# Side-chain replacements in a minibinder against MazF

The target is a putative MazF endoribonuclease from Hyphomicrobiales: MIERQAIVLLAVKGAYTSKPRPWVVIQSDDFASTDSVLLCAFTHRTVEGAGRLRIDVAPSAANGLRVRCQLQAEKVVTVRRSDLGRRIGRLEDETMHRLEAALRDVIGL

The starting design is a 74-residue helical minibinder: MSEFAELLEQFEEYYEAGDFNKTHDTLEQLMSLAGGSKVLKRAYSAFMYDDDDAEESFEKLMDAFEEVEEELAQ

The site centres on the target strands carrying L9, A11 and K19 through P22, with I88 alongside. Around them lie loops bearing T17, F42, H44, V67 and the basic R45, R66, K75 and R86. The binder meets this surface mainly through helices 2 and 3 and an acidic loop. All structures and changes in binding described here come from computation, not measurement.

## M to E at position 31

This replacement is predicted to weaken binding. In binder helix 2, M31 rests against target R66. Glutamate could in principle pair with that arginine, but the variant has no reliable pose, hinting that nonpolar contact matters more here.

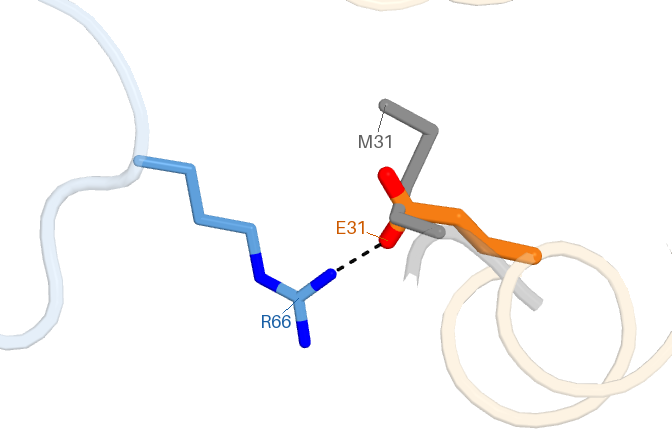
M to E at position 31 beside target R66, with the old side chain gray, the new one orange and target residues blue. The close-ups each come from a single predicted structure, whose polar contacts are dashed; some don't hold up in repeat predictions, and the text doesn't count them.

## S to Y at position 45 and F to Y at position 47

The pair is strongly disfavored by the calculation. In helix 3, binder S45 touches target H44, while binder F47 lies over target K19 and P20. Added bulk or a buried hydroxyl could be responsible, but no dependable complex emerges and the effects cannot be separated.

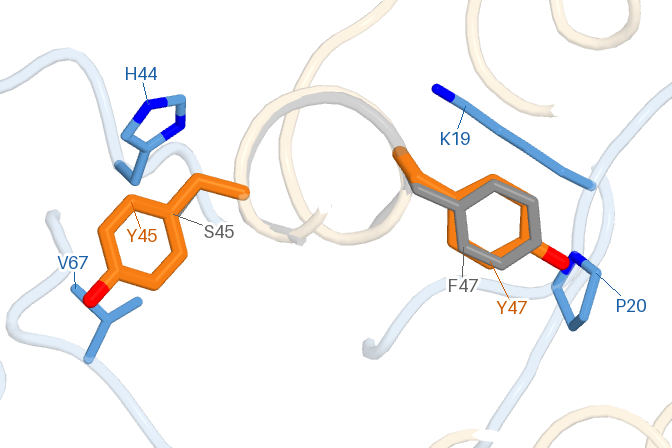
S to Y at position 45 and F to Y at position 47, with target K19, P20, H44 and V67.

## H to M at position 24

Methionine scores far below the running best. Binder H24 sits on a nonpolar patch formed by target L9, P20 and I88. The variant cannot be placed with confidence, so hydrophobicity alone seems insufficient, perhaps because a flexible chain substitutes poorly for a flat ring.

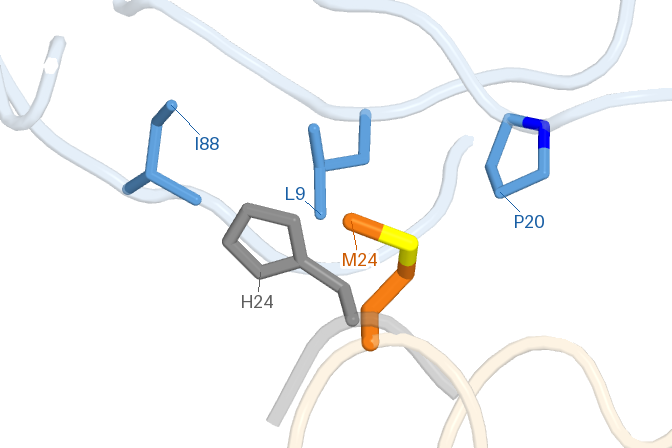
H to M at position 24, with target L9, P20 and I88.

## H to K at position 24

Lysine is predicted to be very damaging. It removes the ring and would bring a charge to the same nonpolar patch, a plausible reason why no convincing pose results.

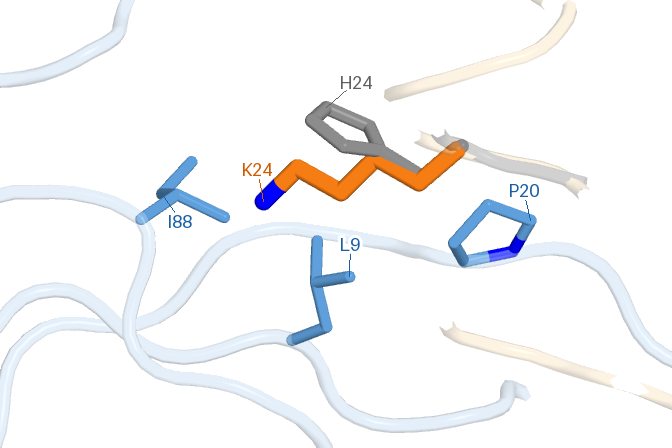
H to K at position 24, laid onto the earlier design's pose, with target L9, P20 and I88.

## Y to K at position 44 and D to N at position 50

This variant underperforms badly in silico. Binder Y44 leans on target R66 and V67, and binder D50 forms a salt bridge with target R45 and hydrogen bonds to target H44 and K19. The new contacts are uncertain. Both replacements shift the charge in the positive direction, which probably suits this basic surface poorly.

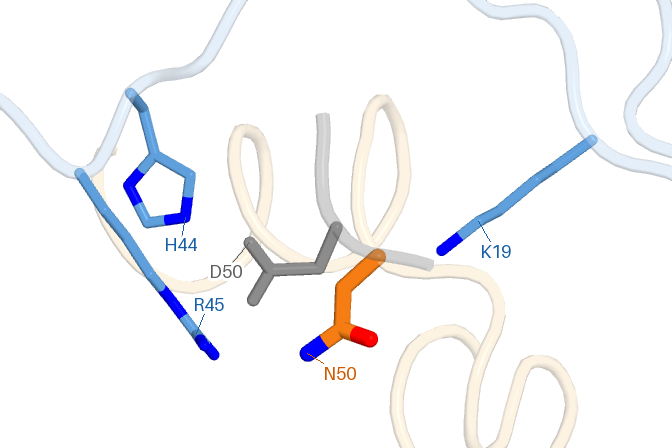
D to N at position 50, with target K19, H44 and R45.

## Y to K at position 49

Predicted binding weakens sharply. At the end of helix 3, binder Y49 nestles among target P22, F42, H44 and V67. Lysine gives no trustworthy pose, and its slender chain presumably cannot cover what the ring does.

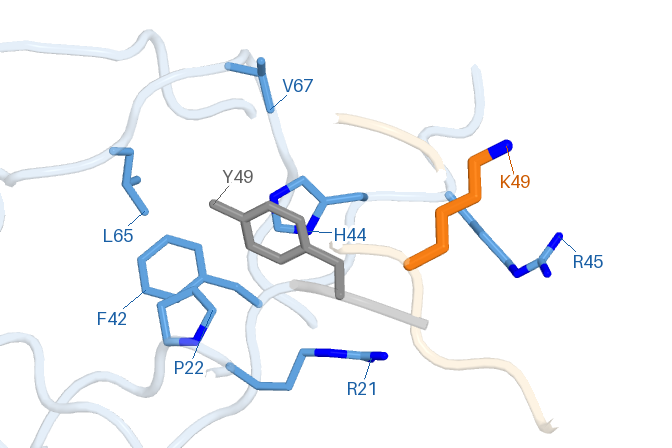
Y to K at position 49, with target residues including P22, F42, H44 and V67.

## M to L at position 48

Leucine scores far above the running best and is carried forward. Binder M48 touches target P22, whereas L48 settles against target P20, and binder Y15 gains contact with target K19. A branched, less flexible side chain may better complete the cluster around P20, which binder F20, T23, H24 and F47 already surround.

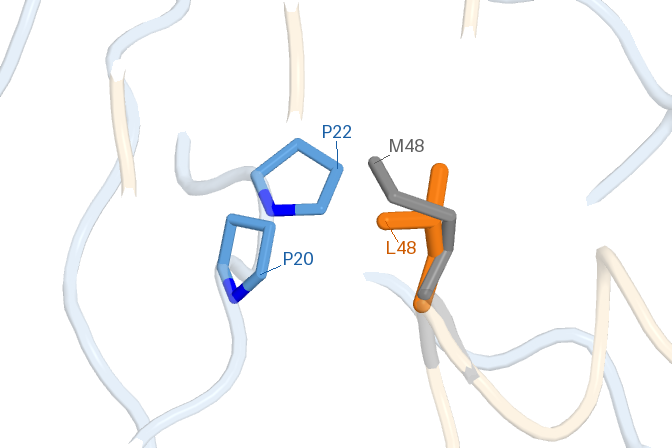
M to L at position 48, with target P20 and P22.

## Y to K at position 44 and Y to F at position 49

The calculation heavily disfavors this combination. It takes away the ring facing target R66 and V67 and the hydroxyl of binder Y49, leaving the binding mode unresolved. K44 is common to this variant and an earlier poor one, which makes it a suspect without clearing F49.

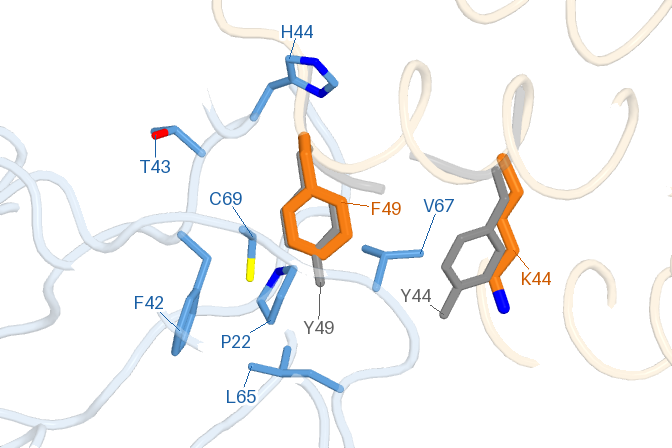
Y to K at position 44 and Y to F at position 49, with target residues including P22, F42, H44 and V67.

## E to L at position 28 and A to E at position 46

Together these are predicted to weaken binding greatly. Binder L28 keeps the backbone hydrogen bond to target R66 but trades a salt bridge for packing, and binder M31 loses contact with that arginine. Binder E46 gains a backbone hydrogen bond to target K19. The losses at R66 may outweigh this and other new contacts, though neither replacement is tested alone.

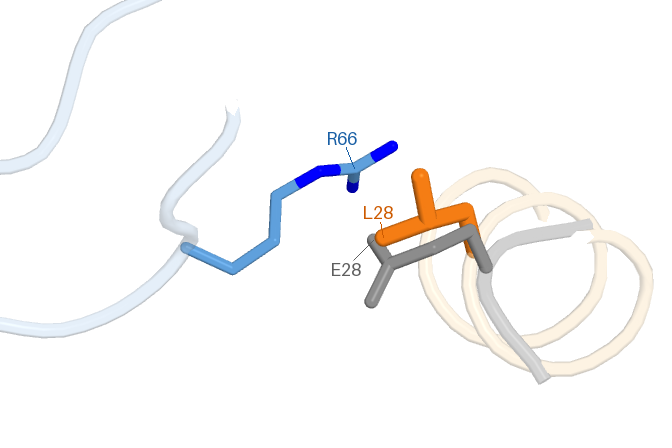
E to L at position 28, with target R66.

## F to I at position 20 and S to A at position 57

The pair is predicted to be tolerated, with about the same result, so the running best stands. Binder I20 reaches the same target residues as F20: L9, L10, A11, P20 and G85. Binder A57 gives up the serine's hydrogen bond to target K19. Either both changes matter little or they offset each other.

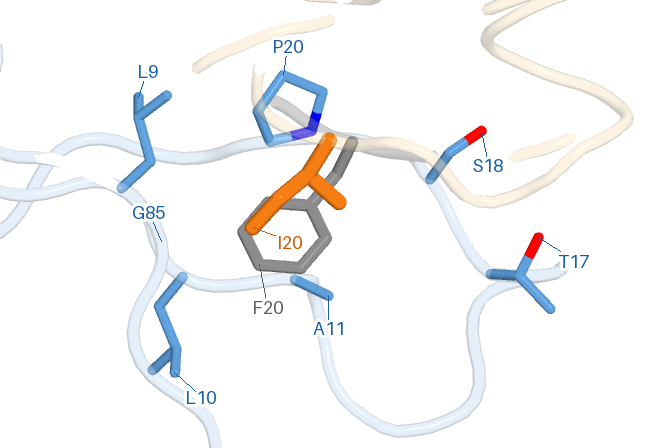
F to I at position 20, with target residues including L9, L10, A11, P20 and G85.

## F to A at position 20

Alanine underperforms in silico. Its methyl group only grazes the strand surface that binder F20 covers, and binder D50 and D52 lose salt bridges to target R45. The position appears to need more nonpolar bulk.

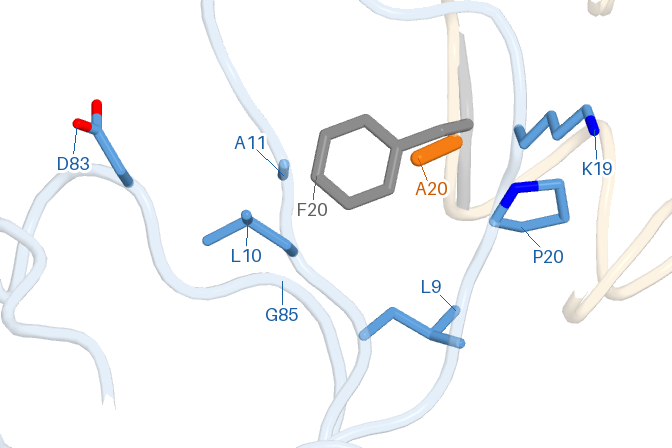
F to A at position 20, with target residues including L9, L10, A11 and P20.

## Y to F at position 44

This replacement is predicted to be highly damaging. Only a hydroxyl is removed, yet the complex is no longer modelled reliably. Binder Y44 shows just packing against target R66 and V67, so its contacts do not explain the loss.

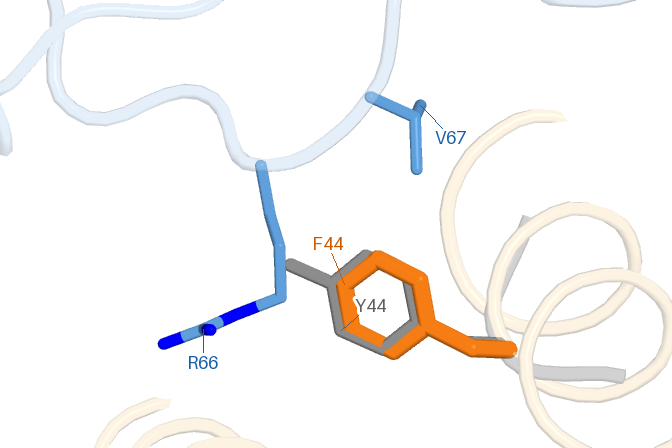
Y to F at position 44, with target R66 and V67.

## Y to F at position 15

The variant is favored by the calculation, and F15 joins L48 in the running best. In helix 1, binder Y15 touches target T17, S18 and K19. F15 confines itself to T17 and adds a backbone hydrogen bond there, as does binder G18, while binder E55 gains contacts with target G14 and A15. Losing the hydroxyl may let this target loop sit closer.

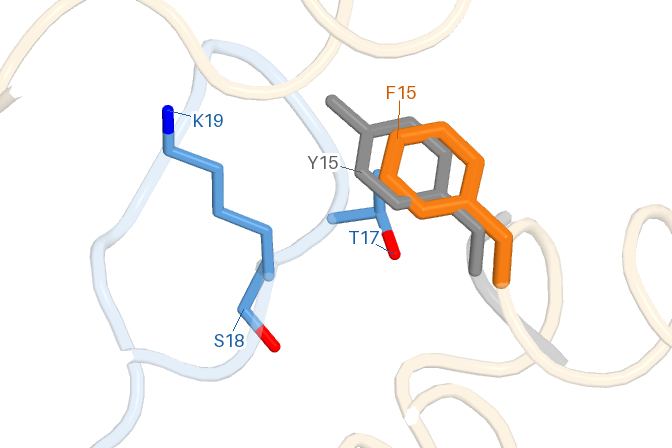
Y to F at position 15, with target T17, S18 and K19.

## F to I at position 20 and H to F at position 24

This pair outperforms the running best in silico, and both replacements are kept. Binder I20 leaves target G85 and picks up target S18 and K19. Binder F24 covers target L9, P20 and I88 as histidine does. A wholly nonpolar ring plausibly suits that patch, consistent with the poor showing of methionine and lysine, but the gain belongs to the pair.

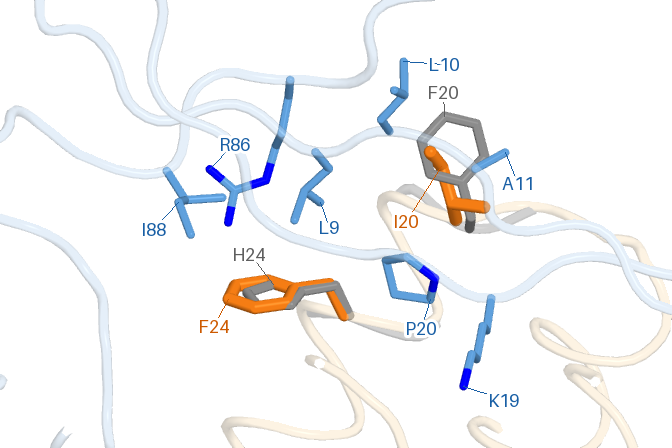
F to I at position 20 and H to F at position 24, with target residues including L9, A11, K19, P20 and I88.

## Y to Q at position 49

Glutamine scores far below the running best. It forms hydrogen bonds to target T43 and the H44 backbone but abandons the ring's contacts with target P22, F42 and V67. Binder F15 and G18 also lose their hydrogen bonds to target T17. New polar bonds apparently cannot make up for aromatic packing.

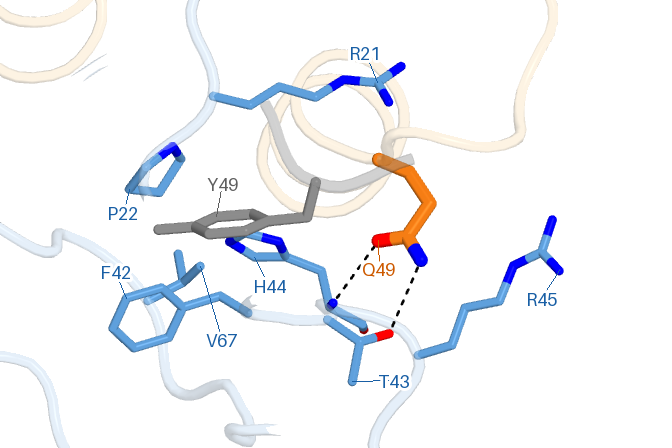
Y to Q at position 49, with target residues including P22, F42, T43, H44 and V67.

## E to Y at position 16

Predicted binding is essentially unchanged, and the replacement is not kept. Binder E16 only brushes target Y16 and T17, and the new tyrosine merely skims T17, so the position seems peripheral.

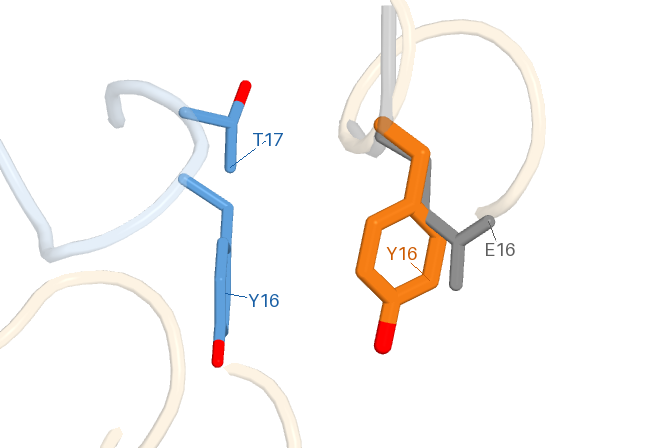
E to Y at binder position 16, with target Y16 and T17.

## The overall best and what the predictions favor

The best design carries F15, I20, F24 and L48, has a confidently predicted interface and scores far above the start: MSEFAELLEQFEEYFEAGDINKTFDTLEQLMSLAGGSKVLKRAYSAFLYDDDDAEESFEKLMDAFEEVEEELAQ

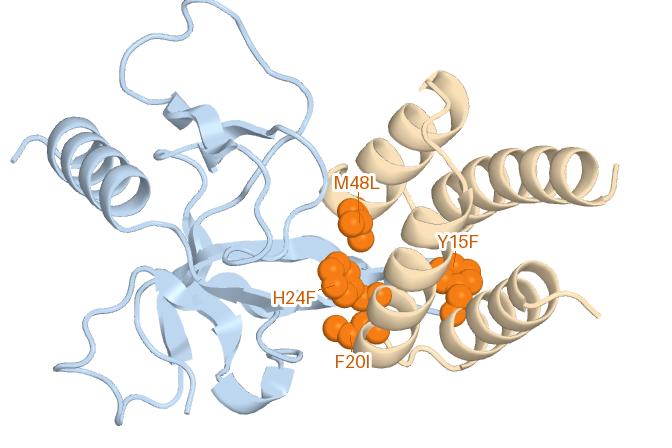
The final complex, with the target pale blue, the binder pale orange and side chains that differ from the start as orange spheres.

The predictions favor a nonpolar cluster over target L9 and P20: isoleucine or phenylalanine at binder position 20, a ring at 24 and leucine at 48, alongside F47. On the flanks they favor binder F15 against target T17 and tyrosines at 44 and 49 near target V67. The best design also keeps binder D25, E28, D50 and D51 paired with target R86, R66, R45 and R21/K75 respectively, although none of these acids is tested alone.

In the binder, the calculations argue against shrinking position 20 to alanine, removing the ring at 24 or 49, dropping the hydroxyl at 44 or putting glutamate at 31. Paired replacements also suggest caution about tyrosines at 45 and 47 and about giving up the acids at 28 and 50.